# Reshaping a minibinder against a Bacteroidota GAF domain protein

Target, a GAF domain-containing protein from Bacteroidota (possibly just one domain of it): MEEKYKLVYKRLEAMVSMEHDLIANMANVAALLHETFGWWWTGFYRVDGESLVLGPFQGPMACTRIPFGRGVCGTAWERRETIIVPDVEQFPGHIACSSLSRSEIVVPIFKDDAVVGVLDIDSKELSAFDQTDAIWLEKIVALL

Starting minibinder, 91 residues: RDISVERIVDFKSDDDDERIEEALKLIKETLKEYGYEDVFDEVKKKMYIAFSNGAKYVVDLQIKESENTFIVIRVEWKDGKLYLMMKVVEA

Backbone model:
Amino acid sequence: MEEKYKLVYKRLEAMVSMEHDLIANMANVAALLHETFGWWWTGFYRVDGESLVLGPFQGPMACTRIPFGRGVCGTAWERRETIIVPDVEQFPGHIACSSLSRSEIVVPIFKDDAVVGVLDIDSKELSAFDQTDAIWLEKIVALL
Amino acid sequence: RDISVERIVDFKSDDDDERIEEALKLIKETLKEYGYEDVFDEVKKKMYIAFSNGAKYVVDLQIKESENTFIVIRVEWKDGKLYLMMKVVEA
């Protein structure tokens, strides 16, 4: 697990040092994470006014907009912190964009001390994410 | 253990074959210098695939050297120059 993250991080770090377009890099971050770990949904939402708008992703079609403070993604944005959800059915206000999602991790992306988006990852398994995932995913989004 | 190399050469041509050939020459020399010449055939294959898919002025490649080692390559033709950026990353 941690060795997979280390190699993924180094590959993404090399790529981001060469390509500076945010959308291109988000697309490849989502693609590499999805390919490496096989999660059900891996993708980004970007802050646009009072909502998060769907960015690059891998997986089934998703909600296109999520309001500030709503769902796991809106909560991560509001709280400015990574949210780990062991069971989405127990998360108050969860927005079910896919019926197969059982657990979720959402990591905010910061630019100049402001949240500019989130990395959102969903699994079909309960409790798929823990603090090790949070630590590495935070390092990965910090590359953006 | 990680390697980072940048090479820049003067190069002016809009001919795809000439761009590919010069980039492959520079990549091969650089791979050989760092002991990774054995991945060159894969680089060559991916370079031609990139051009067949419409690449012209930028090619990005990720080459698996082993289970824990990747070679990350960007080639860019810009302003009369050919840029090679190569990183060898290892977990």
């Amino acid at each position: 697990m941690e060795e997979k993250y280390k190699l993924v991080y180094k590959r993404l770090e090399a790529m981001v040092s060469m390509e500076h377009d945010l959308i291109a890099n988000m697309a490849n971050v989502a693609a590499l994470l999805h390919e490496t770990f096989g999660w059900w949904w891996t993708g980004f939402y970007r802050v646009d006014g009072e909502s998060l708008v769907l960015g690059p992703f891998q997986g089934p079609m998703a909600c296109t907009r999520i309001p500030f403070g709503r769902g796991v993604c809106g909560t991560a944005w509001e709280r400015r912190e990574t949210i780990i959800v062991p069971d989405v059915e127990q998360f108050p206000g969860h927005i079910a964009c896919s019926s197969l999602s059982r657990s979720e991790i959402v990591v905010p992306i910061f630019k100049d001390d402001a949240v500019v988006g989130v990395l959102d990852i969903d699994s079909k398994e309960l409790s798929a994410f823990d603090q090790t995932d949070a630590i590495w995913l935070e390092k990965i989004v910090a590359l953006l | 253990r990680d390697i980072s190399v940048e090479r820049i050469v003067d190069f002016k041509s809009d001919d795809d074959d000439e761009r590919i050939e010069e980039a492959l020459k520079l990549i091969k020399e650089t791979l050989k210098e760092y002991g990774y010449e054995d991945v060159f055939d894969e680089v060559k294959k991916k370079m031609y695939i990139a051009f067949s898919n419409g690449a012209k002025y930028v090619v990005d490649l990720q080459i698996k050297e082993s289970e824990n080692t990747f070679i990350v390559i960007r080639v860019e033709w810009k302003d009369g120059k050919l840029y090679l950026m190569m990183k060898v990353v290892e977990a």

The site was a mostly helical stretch near the target's N-terminus, where hydrophobic Leu7, Ala14, Met15 and Met18 sat among charged Lys6, Lys10, Arg11 and Glu19. The binder faced it mainly with strands 2, 3 and 4.

Every structure and outcome here came from computer prediction, with nothing measured in an assay. Each step swapped binder residues in the baseline, meaning the best design up to that point.

## 1. Positions 74 and 87

The first step put lysine in place of Arg74 and phenylalanine in place of Lys87. On strand 3, Arg74 had packed against target Met18, hydrogen-bonded to its backbone and formed a salt bridge with Glu19. On strand 4, Lys87 had lain against target Ala14 and Met18 and hydrogen-bonded to Ser17.

For this pair, predicted binding was lower. The Glu19 bridge and Ser17 bond disappeared, and some neighboring packing loosened. Lysine's shorter reach and phenylalanine's lack of a polar tip could each have contributed.

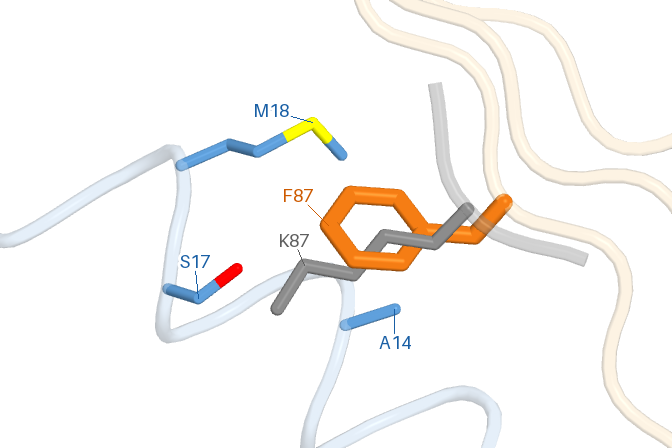
Phenylalanine in place of Lys87 near target Ala14, Ser17 and Met18, with the old side chain gray, the new one orange and target residues blue. Only one of the repeated predictions is pictured each time, with dashes for its possible hydrogen bonds; the discussion ignores those that don't recur across predictions.

## 2. Position 38

Histidine went in place of Asp38, a helix 2 residue with no consistent target contact.

The variant's predicted binding paralleled the baseline's. Histidine made no lasting contact either, probably explaining the indifference, and the swap was not kept.

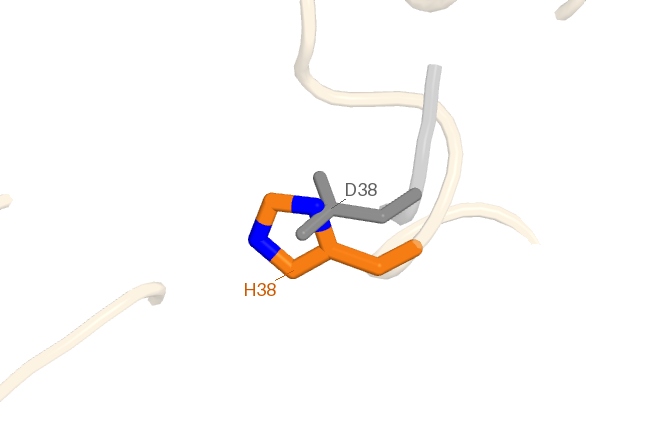
Histidine in place of Asp38, with no target residue close enough to draw.

## 3. Position 74

Tryptophan went in place of Arg74, which had engaged target Met18 and Glu19.

Against the baseline, this was predicted to make a poorer binder. The ring packed against both residues but lost the salt bridge and backbone hydrogen bond. Binder Gln62 gained a bond to target Arg11's backbone, while Val72, Lys87 and Val89 lost some packing. Bulk apparently could not replace arginine's polar interactions.

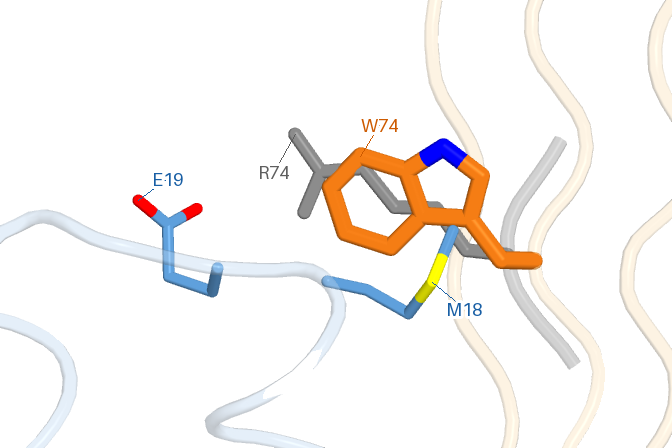
Tryptophan in place of Arg74, beside target Met18 and Glu19.

## 4. Positions 2, 74 and 87

This step put glutamine in place of Asp2, valine in place of Arg74 and phenylalanine in place of Lys87. Asp2, in a loop, had touched and salt-bridged target Lys10; the others had held the target around Met18.

Relative to the baseline, predicted binding deteriorated sharply, and the binder could not be placed reliably. Removing charged partners from distant parts of the site at once may have left too little to position it.

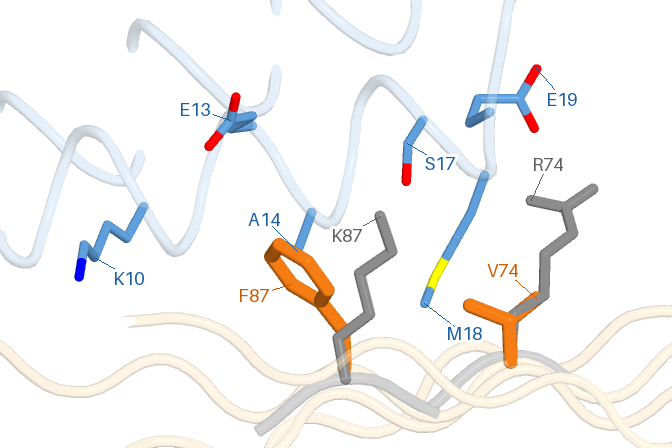
Phenylalanine in place of Lys87 and valine in place of Arg74, overlaid on the earlier pose near target Ala14, Ser17, Met18 and Glu19.

## 5. Positions 62, 72 and 85

The swaps were glutamate in place of Gln62, phenylalanine in place of Val72 and arginine in place of Met85. Gln62, on strand 2, had touched and hydrogen-bonded to target Arg11. Val72, on strand 3, had covered target Ala14 and Met18, and Met85, on strand 4, had touched Met18.

Predicted binding after these swaps was reduced. Yet Glu62 salt-bridged target Arg11, Phe72 reached that arginine too, and Arg85 bonded to target Ser17's backbone. Binder Val89 and Ala91 lost some packing, so the larger side chains may have disturbed the fit.

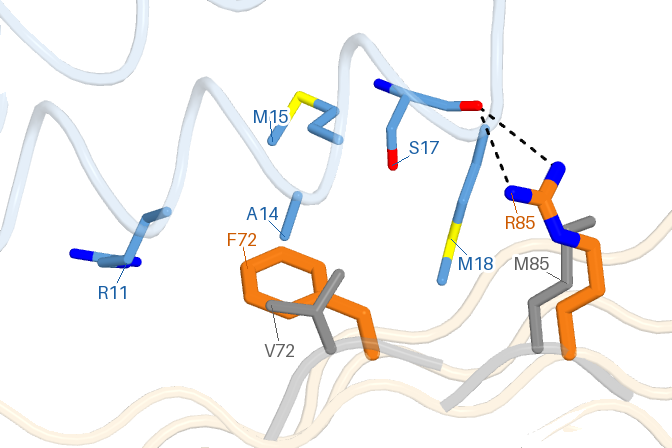
Phenylalanine in place of Val72 and arginine in place of Met85, near target Arg11, Ala14, Ser17 and Met18.

## 6. Positions 11, 68 and 70

The binder received serine in place of Phe11, threonine in place of Asn68 and tyrosine in place of Phe70. Of the loop residues, Phe11 had no regular target contact and Asn68 only grazed target Leu7. Phe70, on strand 3, had rested on target Leu7 and Arg11.

For this trio, predicted binding was higher, and it became the baseline. Tyr70 kept the same packing, Thr68 still just brushed Leu7, and Ser11 made no stable contact. The contacts did not explain the gain or single out a swap.

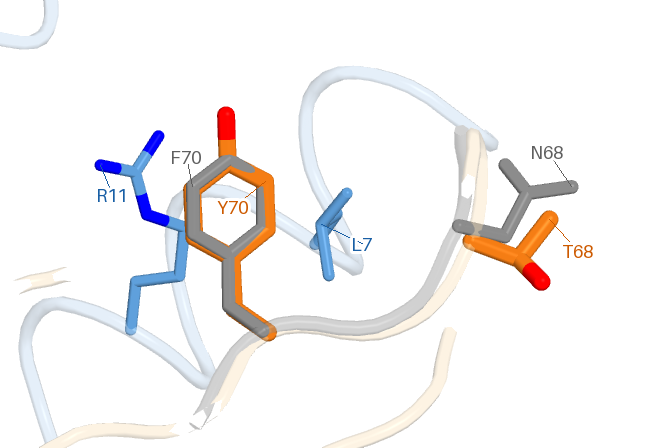
Tyrosine in place of Phe70 and threonine in place of Asn68, near target Leu7 and Arg11.

## 7. Position 70

Arginine went in place of Tyr70, whose ring had lain against target Leu7 and Arg11.

The variant's predicted binding fell far short of the baseline's, and no dependable pose emerged. An aromatic ring can cover a leucine and lie along an arginine; a positive charge there probably repelled target Arg11 instead.

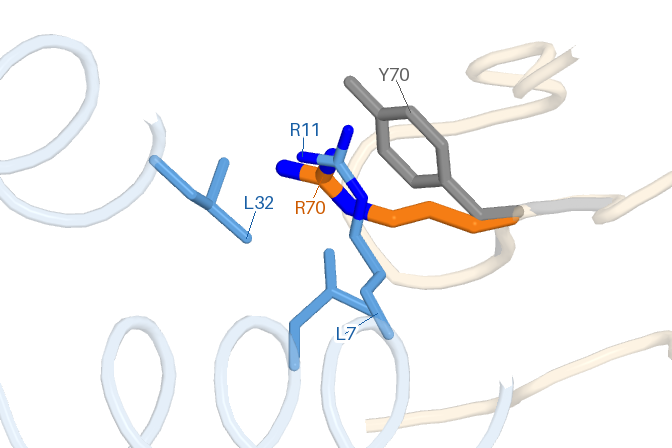
Arginine in place of Tyr70, superimposed on the earlier pose near target Leu7, Arg11 and Leu32.

## 8. Positions 62 and 90

This step put glutamate in place of Gln62, the hydrogen-bond partner of target Arg11, and serine in place of Glu90, whose strand 4 backbone had bonded to target Lys10.

Against the baseline, the pair was predicted to make a better binder, and both were carried forward. Glu62 salt-bridged target Arg11 and packed against Met15, while Ser90 kept the backbone bond. Charge pairing was a plausible cause, though neither swap was tested alone, and Glu62 had not been enough in step 5.

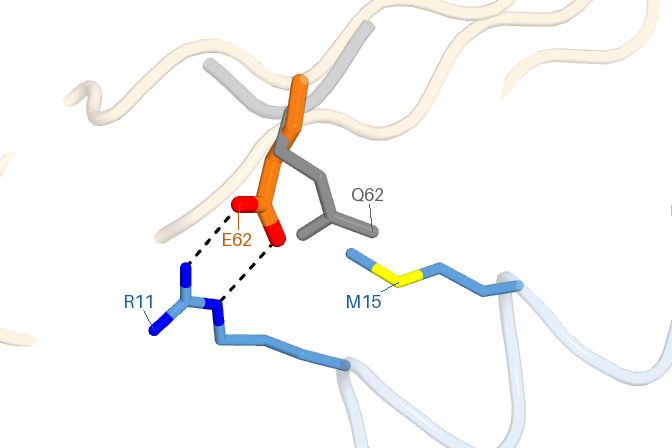
Glutamate in place of Gln62, beside target Arg11 and Met15.

## 9. Positions 2, 72 and 87

The swaps were leucine in place of Asp2, histidine in place of Val72 and alanine in place of Lys87. Asp2 had paired with target Lys10, while the others had covered target Ala14 and Met18, with Lys87 also bonding to Ser17.

Relative to the baseline, predicted binding declined. Leu2 had no persistent contact, His72 touched only Met18, and Ala87 hardly reached the target. Binder Glu62 also left target Met15, and Arg74 lost its bond to Met18's backbone. The cost was probably shared among these losses.

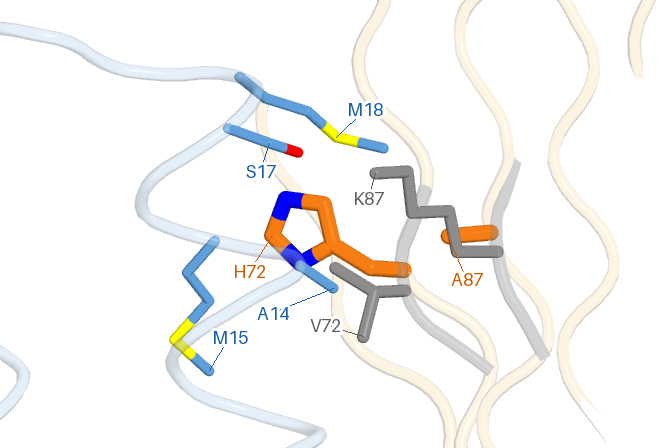
Histidine in place of Val72 and alanine in place of Lys87, near target Ala14, Met15, Ser17 and Met18.

## 10. Positions 62, 70 and 91

Methionine went in place of Glu62, tryptophan in place of Tyr70 and glycine in place of Ala91. Glu62 had engaged target Arg11 and Met15, Tyr70 had covered Leu7 and Arg11, and the C-terminal Ala91 had touched Leu7.

Predicted binding after these swaps was greatly reduced. Met62 touched Arg11 without a salt bridge, Trp70 kept the ring's partners, and Gly91 only skimmed Leu7. Lost charge pairing and thinner packing may both have mattered.

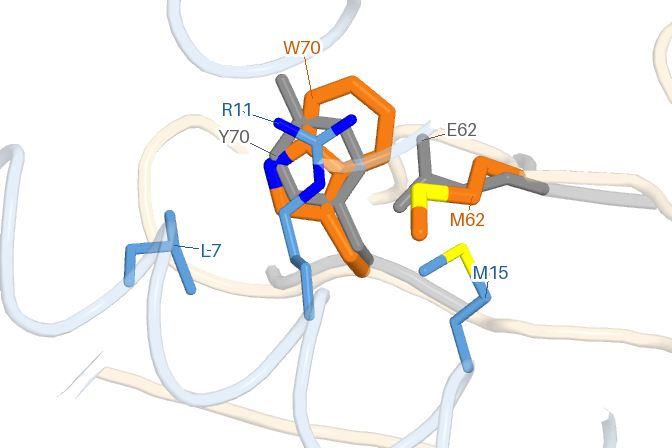
Tryptophan in place of Tyr70 and methionine in place of Glu62, near target Leu7, Arg11 and Met15.

## 11. Position 91

Leucine went in place of Ala91, the terminal loop residue that had rested against target Leu7.

For this swap, predicted binding was higher, and it joined the baseline. Leu91 packed against target Glu3, Lys6 and Leu7. The longer side chain probably buried more surface, including the carbon-rich stems of the charged residues. With nothing else changed, the gain belonged to this swap.

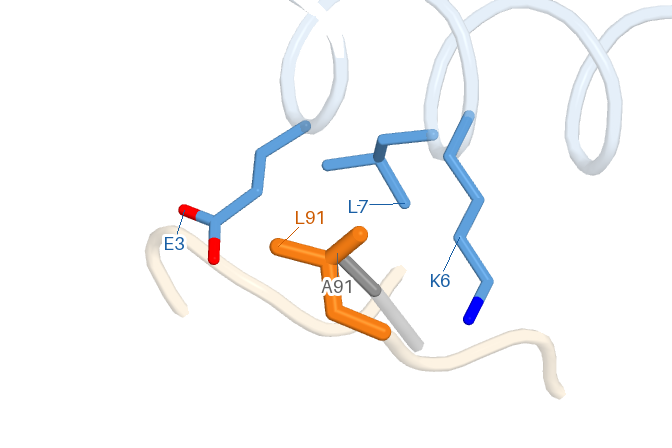
Leucine in place of Ala91, beside target Glu3, Lys6 and Leu7.

## 12. Positions 62, 70 and 87

This step put glutamine in place of Glu62, phenylalanine in place of Tyr70 and tyrosine in place of Lys87. Their target partners had been Arg11 and Met15; Leu7 and Arg11; and Ala14, Ser17 and Met18, respectively.

The variant's predicted binding badly underperformed the baseline's. Phe70 and Tyr87 kept their predecessors' contacts, but Gln62 offered only a hydrogen bond to Arg11, and binder Val72 left Met18. The missing salt bridge and crowding by Tyr87 were both possible causes.

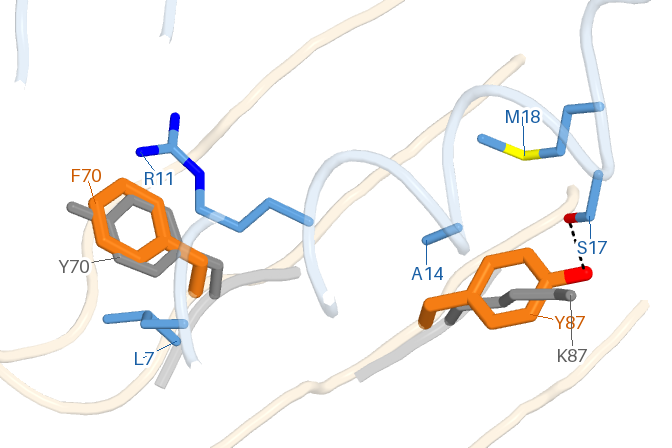
Tyrosine in place of Lys87 and phenylalanine in place of Tyr70, near target Leu7, Arg11, Ala14, Ser17 and Met18.

## 13. Positions 62, 87 and 89

The swaps were methionine in place of Glu62, phenylalanine in place of Lys87 and tyrosine in place of Val89. Glu62 had paired with target Arg11, Lys87 had bonded to Ser17, and Val89, on strand 4, had nestled against Lys10 and Arg11.

Against the baseline, these were predicted to make a much poorer binder, with no trustworthy pose. Besides losing polar partners, the binder may have been unable to fit the added rings against the target helix.

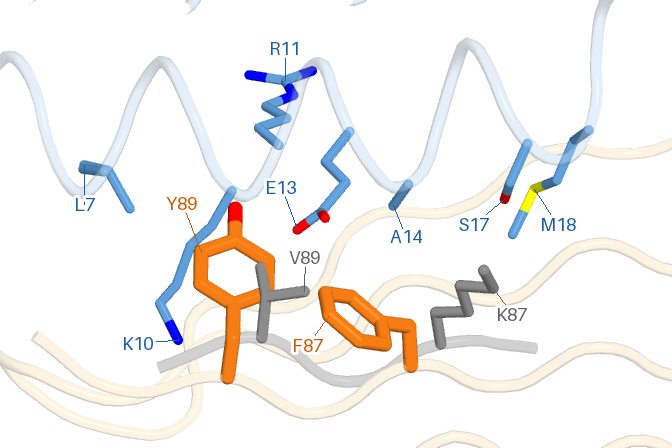
Tyrosine in place of Val89 and phenylalanine in place of Lys87, near target Lys10, Arg11, Ala14, Ser17 and Met18.

## 14. Positions 62, 67 and 89

Tryptophan went in place of Glu62, aspartate in place of Glu67 and isoleucine in place of Val89. Glu62 and Val89 had both met target Arg11, while Glu67, in a loop, had only brushed target Leu7.

Relative to the baseline, predicted binding deteriorated severely, leaving the pose uncertain. Trading an acid for a bulky ring was the most drastic change chemically, but the subtler swaps could not be cleared.

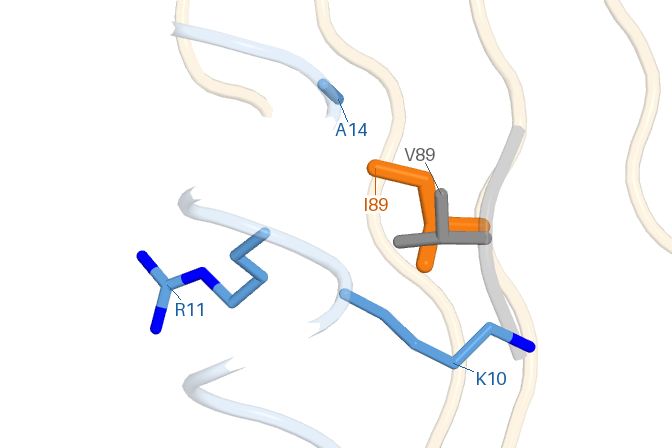
Isoleucine in place of Val89, near target Lys10, Arg11 and Ala14.

## 15. Positions 74 and 89

This step put asparagine in place of Arg74, the partner of target Met18 and Glu19, and isoleucine in place of Val89, which had touched target Lys10 and Arg11.

Predicted binding after these swaps was much reduced. Asn74 retained only packing on Met18, and Ile89 touched Lys10 and Ala14. Target Met15 now met binder Asp60 instead of Glu62, suggesting a shifted fit on top of the lost polar bonds.

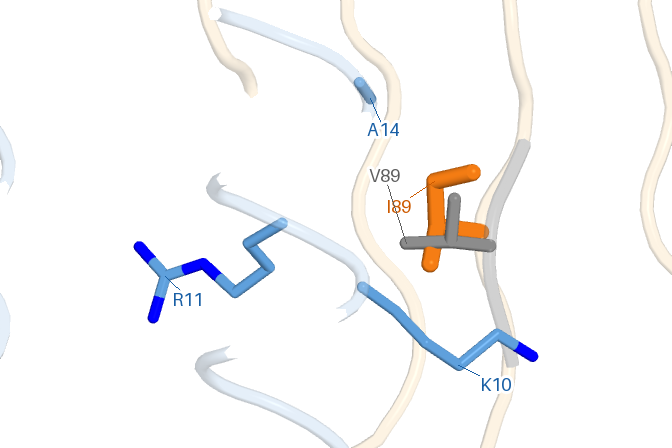
Isoleucine in place of Val89, beside target Lys10, Arg11 and Ala14.

## 16. Position 74

Histidine went in place of Arg74, which had bonded to target Glu19 and the Met18 backbone.

For this swap, predicted binding was lower. His74 still packed against Met18 but made neither bond. Shorter and usually neutral, histidine presumably lacked the necessary reach and charge.

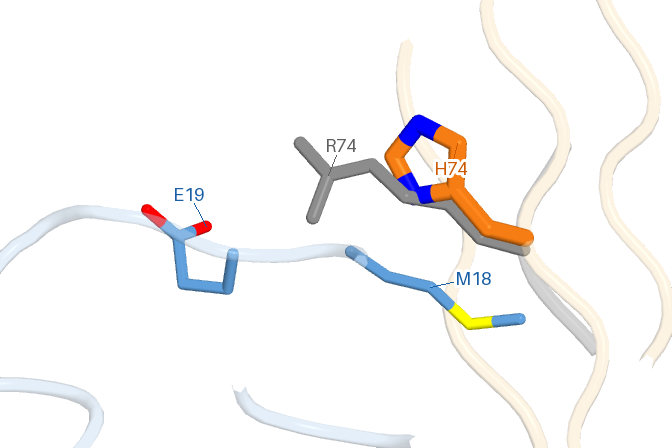
Histidine in place of Arg74, near target Met18 and Glu19.

## 17. Positions 70, 74 and 89

The swaps were tryptophan in place of Tyr70, isoleucine in place of Arg74 and tyrosine in place of Val89. Tyr70 and Val89 had both packed against target Arg11, while Arg74 had held Met18 and Glu19.

The variant's predicted binding trailed the baseline's by a wide margin, and its placement was unreliable. The larger rings may have crowded each other while isoleucine gave up arginine's polar bonds.

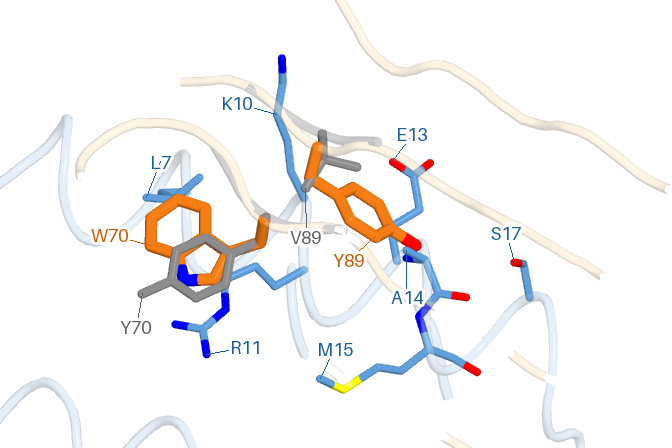
Tyrosine in place of Val89 and tryptophan in place of Tyr70, laid over the earlier pose near target Leu7, Lys10, Arg11 and Ala14.

## 18. Positions 62 and 89

Tyrosine went in place of Glu62, which had engaged target Arg11 and Met15, and glutamine in place of Val89, which had touched Lys10 and Arg11.

Against the baseline, the pair was predicted to make a far weaker binder, with no convincing pose. Target Arg11 would have lost its acidic partner and a compact hydrophobic neighbor together, a plausible explanation.

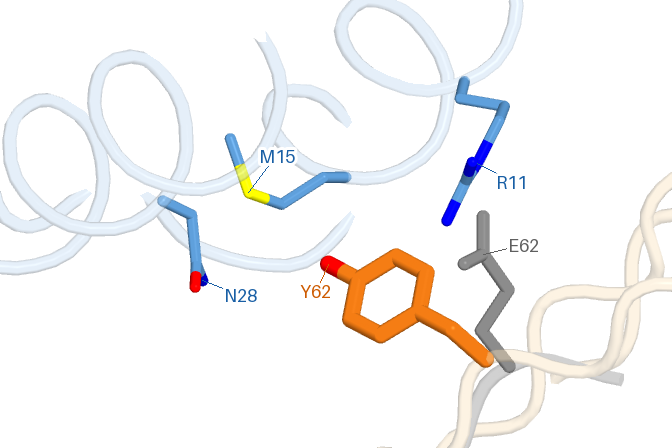
Tyrosine in place of Glu62, near target Arg11, Met15 and Asn28.

## 19. Position 70

Histidine went in place of Tyr70, the ring over target Leu7 and Arg11.

Relative to the baseline, predicted binding worsened. His70 kept both contacts and even added a hydrogen bond to Arg11. Its smaller, more polar ring probably covered Leu7 less well, a cost the new bond did not repay.

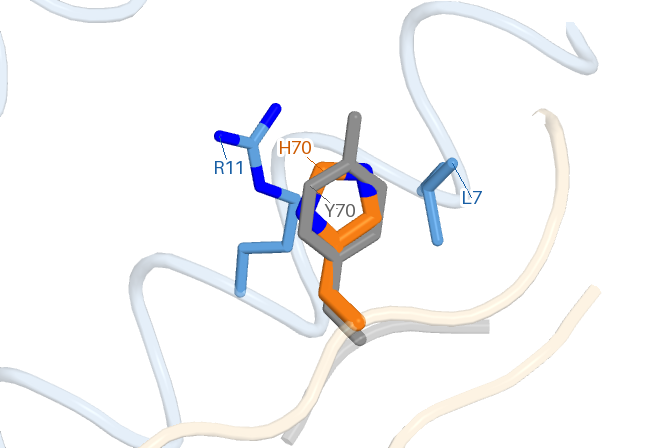
Histidine in place of Tyr70, beside target Leu7 and Arg11.

## What this target wants

The best design came from step 11 and carried Ser11, Glu62, Thr68, Tyr70, Ser90 and Leu91. Its interface was modelled confidently, and its predicted binding was far better than the starting design's.

Final sequence: RDISVERIVDSKSDDDDERIEEALKLIKETLKEYGYEDVFDEVKKKMYIAFSNGAKYVVDLEIKESETTYIVIRVEWKDGKLYLMMKVVSL

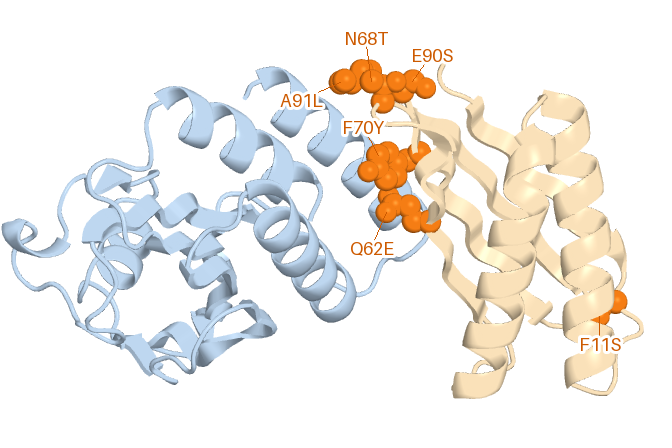
The final complex, with the target pale blue, the binder pale orange and side chains differing from the start as orange spheres.

The predictions favored close packing along the target helix, bordered by complementary charges. In the binder, tyrosine at 70 covered target Leu7 and Arg11, and leucine at 91 extended that coverage to Glu3 and Lys6. Compact valines at 72 and 89 fitted against Ala14 and Met18, and Lys10 and Arg11, respectively, while binder Met85 also covered Met18.

Among polar residues, the predictions favored binder Arg74 for target Glu19 and the Met18 backbone, Glu62 for Arg11, Asp2 for Lys10, and Lys87 for Ser17 and the nearby hydrophobic surface. Position 90 bonded to target Lys10 through its backbone. Single swaps directly supported the choices at 70, 74 and 91; the others rested on contacts and combined changes.

The predictions argued against positive charge or a small polar ring at 70, and against replacing Arg74. Less conclusively, they disfavored neutralizing Asp2 or Glu62, replacing Lys87, and enlarging Val72 or Val89. An added contact was no guarantee of better predicted binding when it came at the expense of existing packing or charge pairs.